The surface we are looking at belongs to the endoribonuclease YbeY, from an unclassified Candidatus Dependentiae bacterium. It runs across several strands and their neighbouring helices and loops, mixing aromatic side chains with charged ones. Our minibinder covers it with two helices and their adjoining loops.

Here is the target: MQKVKKKDMAVLIKNKQRKVVIENDYLKKNIQKVLAYLEYPNYDIGLWITTNATIRKYNKQYRERDKATSILSFSFHPKLKPGKKIRPKTDADKNLGDLIISAEFIKKDAPNWNQTFNERLNATIVHGICHLLGYTHKSDQAFGKMQKKERELLALL

And here is the starting binder: DDDDDEEELEKLAKEIVKELKAKKKELRELFEDDDDDDDDDDEEIDKFIKLIFSIRVLKNILDNVLSNLGGDDDDDDDVDVKFTIIYDD

Structure prediction before any mutation:
């Protein structure tokens, strides 16, 4: 029996690493909860899960920082300000953007936060989504706004 | 000739929307590719990032075109595309 694929392929996950076990369906469901809460349930978001070596390469290339990181985010609406709602002009605007994460970085980093891998993964994804929505941590005020939004979203998970 | 210019801008906007739809379809297909190469696949991620940048260039052009159709002449935000990249230390 063949399932008919739904048009709601808004959350796309590609796992290109095998060092850390990733439960794709659980992760996809969590992201969908966050997007539904944000009132963007049908917006596209892409997530690539890779290694420290690969994310370090792109962190060096695009941020000039030759080191691994937990996440790189690529906002589709780079001029969006915190708390502002996306006002799509076309169907193409129904997109938050894309995230690249290093699963092994997140796993290694989780004890530094006194968190499990899944807790650190969720926190990292929520952090990335906040950046896609225009939140930053450039100032104490901006950081406070971002932390508040992160706590709000993490409460859904 | 303002009428001809507006018609050309509308045609351009429609072409850009069509190209954006095509590139978003290509992006979705990268996520659906079942290439199970166990090695870290820099080539596939390179394609992914180039496609993201191409989409953002087209979106910026579209936003400029749409702004000009609306008669808004103070929209200089469309020239600069900022990439939000974070890392978690």
């Amino acid at each position: 029996m063949q399932k008919v694929k739904k048009k709601d392929m808004a959350v796309l996950i590609k796992n290109k690493q095998r060092k850390v076990v990733i439960e794709n369906d659980y992760l996809k469901k969590n992201i969908q909860k966050v997007l539904a809460y944000l009132e963007y349930p049908n917006y596209d978001i892409g997530l690539w899960i890779t290694t420290n070596a690969t994310i370090r390469k792109y962190n060096k290339q695009y941020r000039e920082r030759d080191k691994a990181t937990s996440i790189l985010s690529f906002s589709f609406h780079p001029k969006l300000k915190p708390g502002k709602k996306i006002r799509p002009k076309t169907d193409a605007d129904k997109n938050l953007g894309d995230l690249i994460i290093s699963a092994e970085f997140i796993k290694k980093d989780a004890p530094n936060w006194n968190q499990t891998f899944n807790e650190r993964l969720n926190a990292t994804i929520v952090h990335g989504i906040c950046h896609l929505l225009g939140y930053t941590h450039k100032s104490d005020q901006a950081f406070g706004k971002m932390q508040k939004k992160e706590r709000e979203l993490l409460a859904l998970l | 000739d303002d009428d001809d210019d507006e018609e050309e801008l509308e045609k351009l906007a429609k072409e850009i929307v069509k190209e954006l739809k095509a590139k978003k379809k290509e992006l979705r297909e990268l996520f659906e590719d079942d290439d199970d190469d166990d090695d870290d696949d820099d080539e596939e991620i390179d394609k992914f990032i180039k496609l993201i940048f191409s989409i953002r260039v087209l979106k910026n052009i579209l936003d400029n075109v749409l702004s000009n159709l609306g008669g808004d002449d103070d929209d200089d935000d469309d020239v600069d595309v900022k990439f939000t990249i974070i890392y978690d230390d």

Every structure and binding effect you will meet is computed, not measured. Each candidate mutates the running best and is compared with it.

We begin with phenylalanine 48 to tryptophan and arginine 56 to asparagine, in the binder's second helix. This variant is predicted to bind no differently. The larger ring keeps the target's Trp48, Asp98 and Ile100, reaches Phe74 and hydrogen-bonds to Asp98. The asparagine loses arginine's hydrogen bond to the backbone of target Ser75. Gain and loss may cancel, and we keep neither mutation.

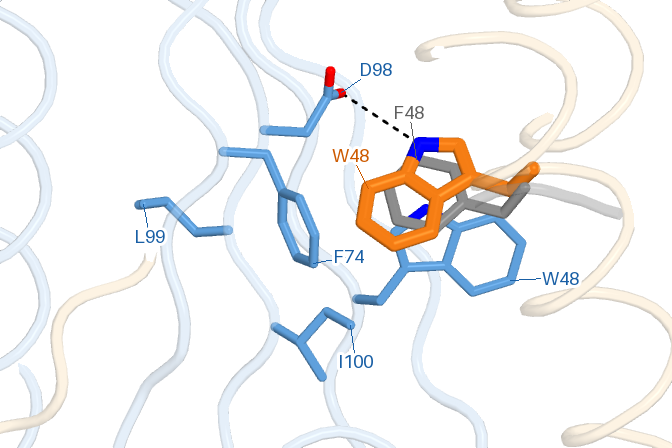
Phenylalanine 48 to tryptophan near target Trp48, Phe74, Asp98 and Ile100, with the old side chain gray, the new one orange and target residues blue. Each close-up shows one of several predicted models, with close polar atoms joined by dashes; a bond that most other predictions lack is treated as absent in the text.

When you put in arginine 28 to proline and tyrosine 87 to lysine, predicted affinity falls. Proline still touches target Leu12, but may strain the binder's first helix. In the tail, tyrosine lies against target Arg63, Arg65 and Thr69 and hydrogen-bonds to Arg65, whereas lysine finds no lasting partner, perhaps repelled by those arginines. Either mutation could be responsible.

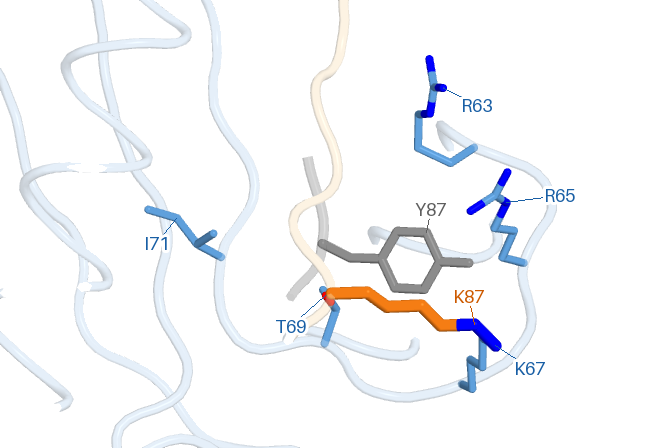
Tyrosine 87 to lysine, with target Arg63, Arg65 and Thr69.

For aspartate 77 to tyrosine and aspartate 80 to tryptophan, the prediction is unchanged from the running best. These loop aspartates only graze target Lys79, and the rings make no stable contact, so little seems to be at stake here.

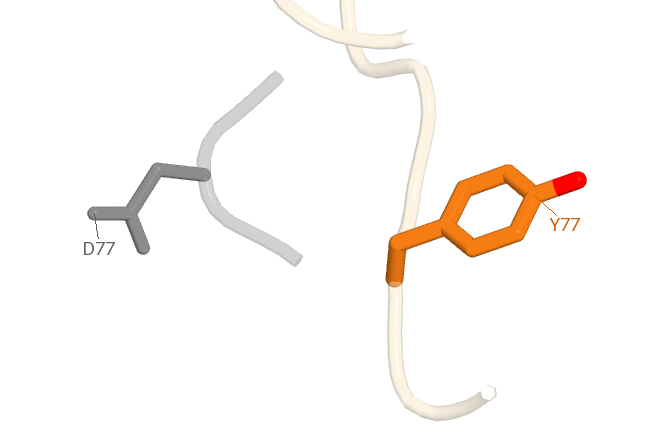
Aspartate 77 to tyrosine, with the old binder overlaid on the new pose and no target residue close enough to draw.

With lysine 24 to arginine and aspartate 88 to serine in place, the model suggests better binding. In the first helix, arginine keeps the salt bridge to target Asp44 and the contact with Ala92, and its branched tip adds a hydrogen bond to the backbone of Asp91. The serine gives up a salt bridge to target Arg120 and brushes Thr69, Ser70, Ile71 and His127. We cannot divide the credit, and both go into the new running best.

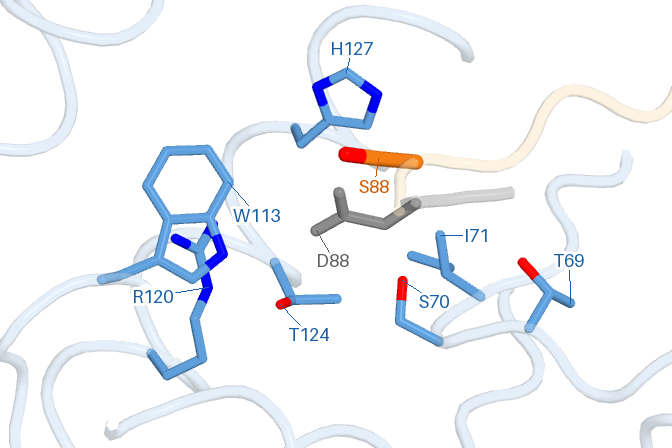
Aspartate 88 to serine, with target Thr69, Ser70, Ile71, Arg120 and His127.

The candidate with aspartate 38 to tyrosine and lysine 59 to tyrosine is predicted to bind worse. The loop's Tyr38 trades a salt bridge to target Arg18 for contact with Lys16. Tyr59, in the second helix, still meets target Phe76 but cannot replace lysine's salt bridge to Asp93. Binder Asp41 also loses target Lys16, so lost charge pairing is a plausible cause.

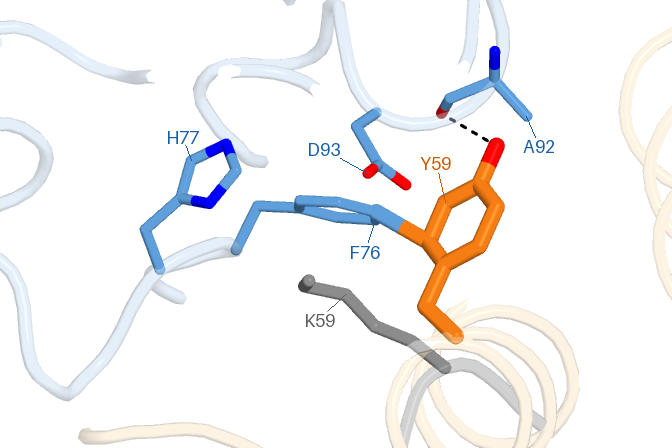
Lysine 59 to tyrosine, with target Phe76 and Asp93.

Combine aspartate 38 to tyrosine with serine 88 to isoleucine, and predicted affinity holds. Tyr38 again drops the salt bridge, now resting against target Gln17 and Arg18, while Ile88 loses serine's light contacts. Since Tyr38 is tolerated here, suspicion for the previous loss shifts toward position 59, though that mutation is not tested alone.

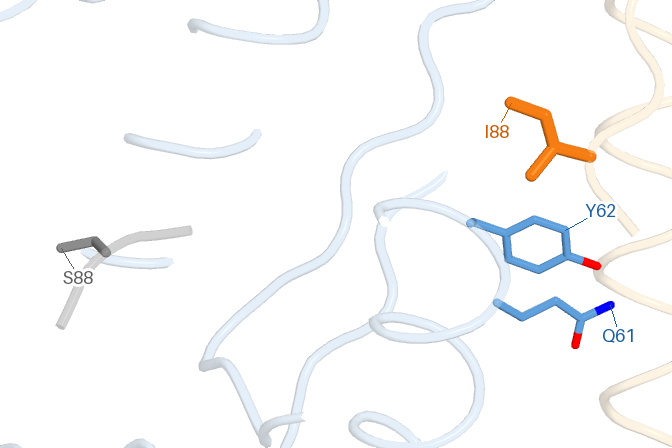
Serine 88 to isoleucine, with the old binder overlaid on the new pose, near target Gln61 and Tyr62.

For isoleucine 45 to leucine and arginine 56 to tyrosine, predicted binding is weakened. Leucine keeps target Trp48 and Tyr58 and adds Thr50 and Ile100. Tyrosine loses arginine's hold on target Ser75 and Pro78 and only skims Phe76. Asparagine also gave up the Ser75 hydrogen bond without a net penalty, so the fit of either new side chain may matter more.

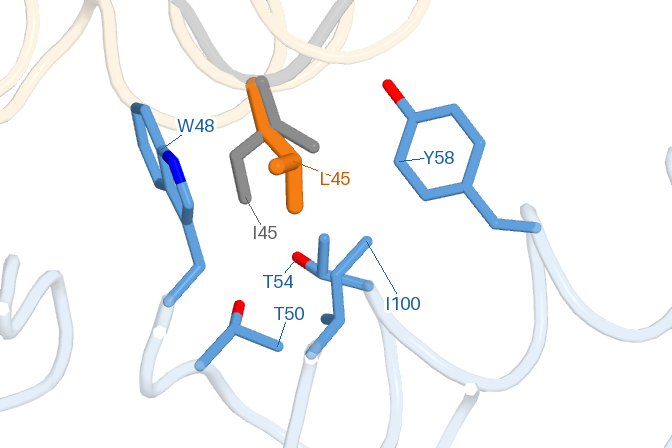
Isoleucine 45 to leucine, with target Trp48, Thr50, Tyr58 and Ile100.

With glutamate 44 to aspartate and phenylalanine 48 to leucine, the binder is expected to bind about the same. The shorter acid loses its salt bridge to target Lys14 but keeps Lys16 and Trp48. Leucine releases target Asp98 yet still covers Trp48 and Ile100. The essential chemistry apparently survives, but we stay with the running best.

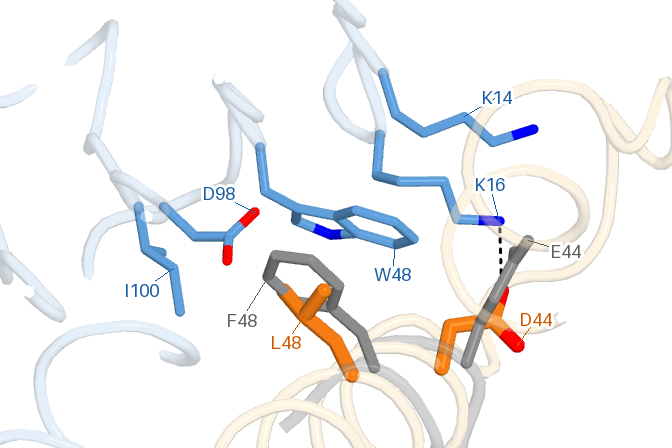
Glutamate 44 to aspartate and phenylalanine 48 to leucine, with target Lys14, Lys16, Trp48, Asp98 and Ile100.

The variant carrying phenylalanine 83 to tryptophan and isoleucine 86 to glycine binds no differently in the model. Where phenylalanine only grazes target Ser75, tryptophan reaches Tyr62 and Phe74. Glycine loses target His131 but bonds to Ser73 through its backbone, which needs no side chain. Binder Phe53 meanwhile loses target Tyr62, so contacts seem mostly to be redistributed.

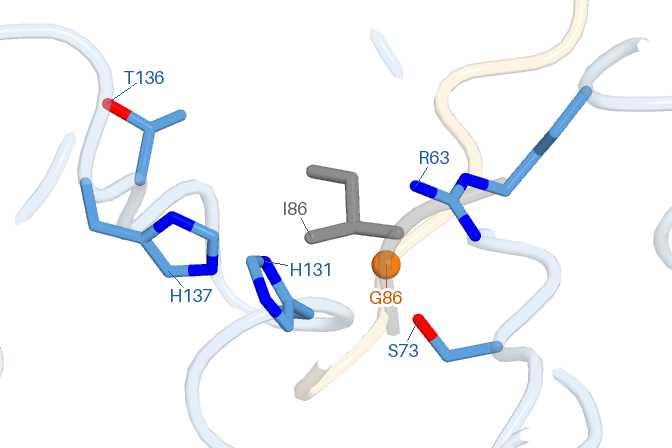
Isoleucine 86 to glycine, with target Ser73, His131 and His137.

When you introduce isoleucine 49 to tyrosine and phenylalanine 83 to threonine, computed affinity falls. Ile49, in the second helix, sits among target Tyr58, Tyr62, Phe74 and Ile100. Tyrosine keeps Tyr58 and Tyr62 but loses the others, and Thr83 loses an already faint contact. The likelier explanation is that a long, polar-tipped ring suits this hydrophobic cluster poorly.

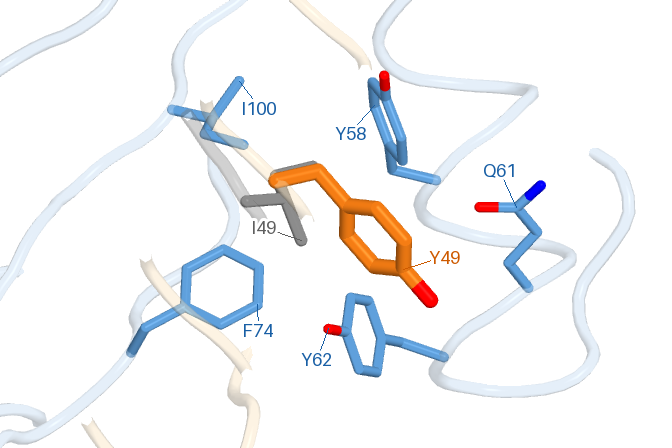
Isoleucine 49 to tyrosine, with target Tyr58, Tyr62, Phe74 and Ile100.

For valine 17 to leucine and isoleucine 55 to arginine, predicted binding improves on the running best. Leucine, in the first helix, touches target Thr90 just as valine does. Arginine exchanges firm contact with target Phe76 for glancing ones with Asp44, Phe76 and Asn95. Elsewhere, binder Leu30 gains target Trp48 and binder Ile45 gains Thr54 and Ile100, although some polar contacts go. The mutated residues' contacts do not explain the gain, which may reflect better overall seating. We carry both forward.

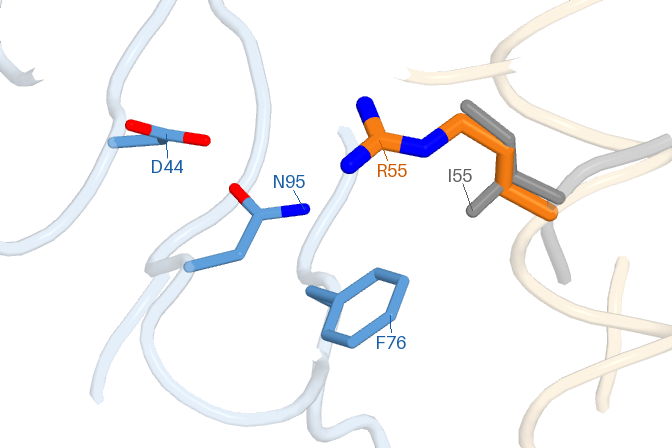
Isoleucine 55 to arginine, with target Asp44, Phe76 and Asn95.

With arginine 28 to glutamine and isoleucine 45 to valine, the model suggests much the same binding. Glutamine keeps target Met9 and Leu12, so the positive charge seems dispensable. The smaller valine lets go of target Ile100 but retains Trp48, Thr54 and Tyr58.

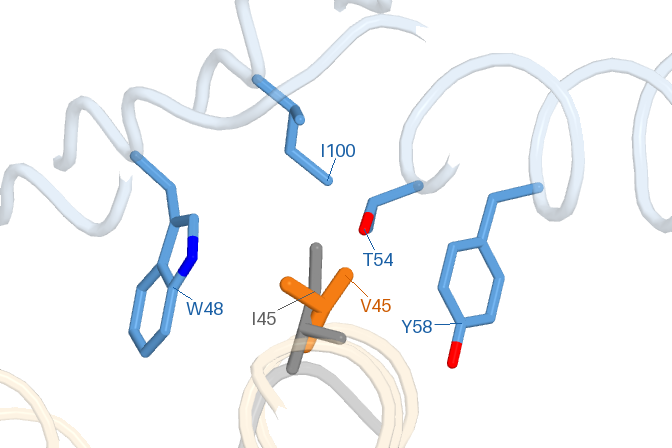
Isoleucine 45 to valine, with target Trp48, Thr54, Tyr58 and Ile100.

The candidate with phenylalanine 48 to leucine and lysine 82 to glutamate is predicted to bind no differently. Leucine again keeps target Trp48 and Ile100 without Asp98. Loop position 82 has no lasting partner with either charge, which probably makes the reversal harmless.

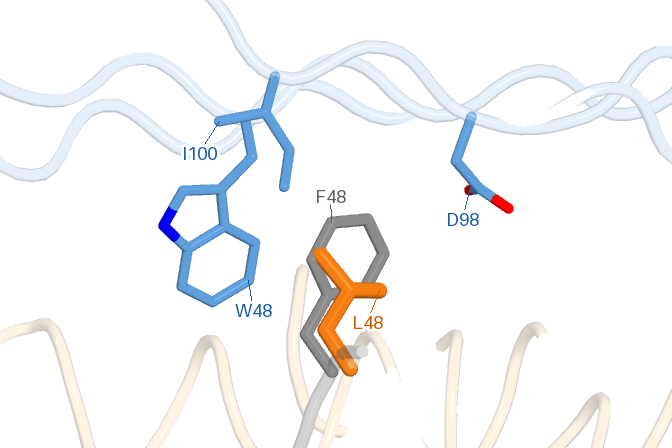
Phenylalanine 48 to leucine, with target Trp48, Asp98 and Ile100.

Put in arginine 56 to leucine and serine 88 to threonine, and predicted affinity holds. Leucine swaps the hydrogen bond to target Ser75 for nonpolar contact with Phe76 and Pro78. Serine, which in this running best bonds to target Arg63, His127 and His131, gives way to a threonine that bonds to Ser70 and leans on Ile71 and His127. Both look like even trades.

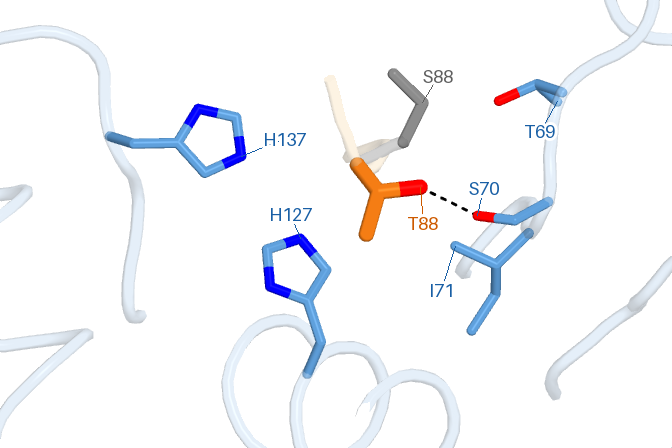
Serine 88 to threonine, with the old binder overlaid on the new pose, near target Ser70, Ile71 and His127.

For arginine 28 to lysine and glutamate 44 to isoleucine, the prediction is weaker binding. Lysine keeps target Leu12 but loses Met9. Isoleucine still touches target Trp48 but cannot form the salt bridge to Lys16. Glutamine at 28 and aspartate at 44 preserved those contacts and were tolerated, so either loss could matter.

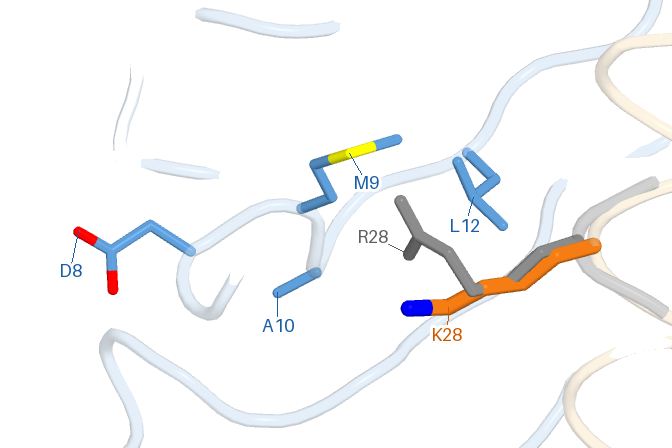
Arginine 28 to lysine, with target Met9 and Leu12.

With aspartate 40 to leucine and phenylalanine 48 to proline, the binder is expected to bind far worse, and the model cannot place it reliably. Before mutation, the loop's Asp40 hydrogen-bonds to target Thr51 and Thr54, and binder Phe48 covers target Trp48, Asp98 and Ile100. Leucine's side chain cannot make those bonds, and proline may disrupt the second helix, but we cannot separate the effects.

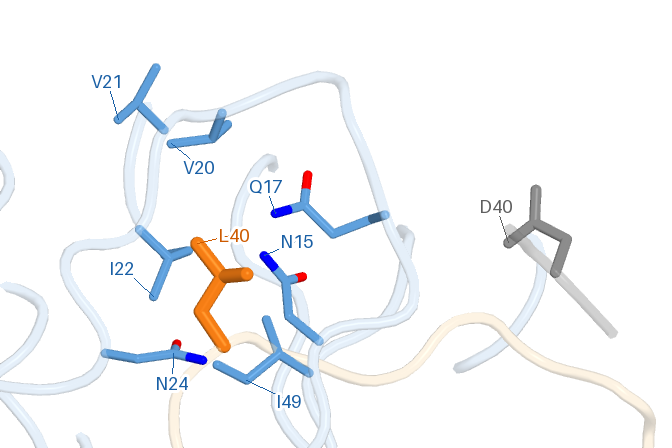
Aspartate 40 to leucine, with the variant overlaid on the earlier design's pose, near target Asn15, Gln17, Val20 and Ile22.

The variant with isoleucine 45 to valine and phenylalanine 48 to leucine binds no differently in the prediction. Valine loses target Ile100 and leucine loses Asp98, but together they still cover Trp48, Thr54, Tyr58 and Ile100. Modest trimming seems acceptable even at both positions at once.

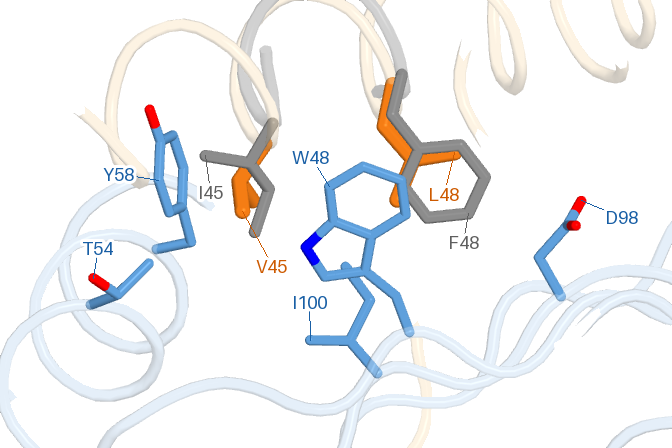
Isoleucine 45 to valine and phenylalanine 48 to leucine, with target Trp48, Thr54, Tyr58, Asp98 and Ile100.

The best design overall therefore carries valine 17 to leucine, lysine 24 to arginine, isoleucine 55 to arginine and aspartate 88 to serine. It is predicted to bind far better than the starting binder, with a confidently modelled interface.

Here is its sequence: DDDDDEEELEKLAKEILKELKAKRKELRELFEDDDDDDDDDDEEIDKFIKLIFSRRVLKNILDNVLSNLGGDDDDDDDVDVKFTIIYSD

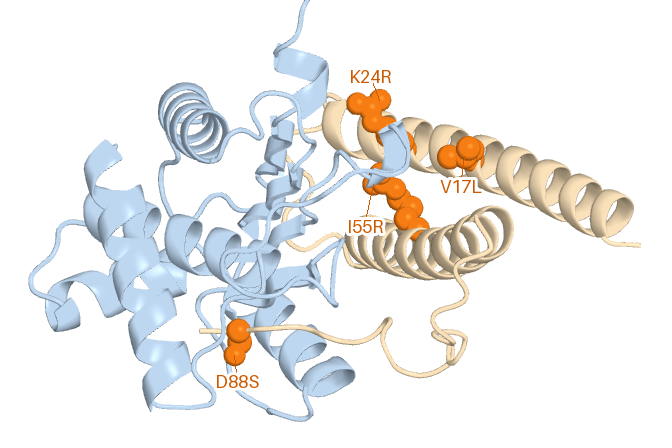
The final complex, with the target pale blue, the binder pale orange and side chains that differ from the start as orange spheres.

So what does this target want? The predictions favor a hydrophobic binder face over its Trp48, Tyr58, Tyr62, Phe74 and Ile100. Binder Phe31, Ile45, Phe48, Ile49, Ile52 and Phe53 supply it, although positions 31, 52 and 53 are untested. Position 45 accepts isoleucine or valine, position 48 accepts phenylalanine, leucine or tryptophan, and position 49 looks best left as isoleucine.

Around that face, the predictions favor matched polar partners: arginine at binder 24 for target Asp44, an acid at 44 for Lys16, lysine at 59 for Asp93, and aspartate at 40 for Thr51 and Thr54. They also favor arginine or glutamine at 28, tyrosine at 87, and Leu17 with Arg55, while positions 38, 77, 80, 82 and 88 appear forgiving.

They argue against proline in the contacting helices, tyrosine at 49, 56 or 59, lysine at 28 or 87, and hydrophobic replacements for the acids at 40 and 44. Because every candidate changes a pair of residues, each of these warnings remains an inference.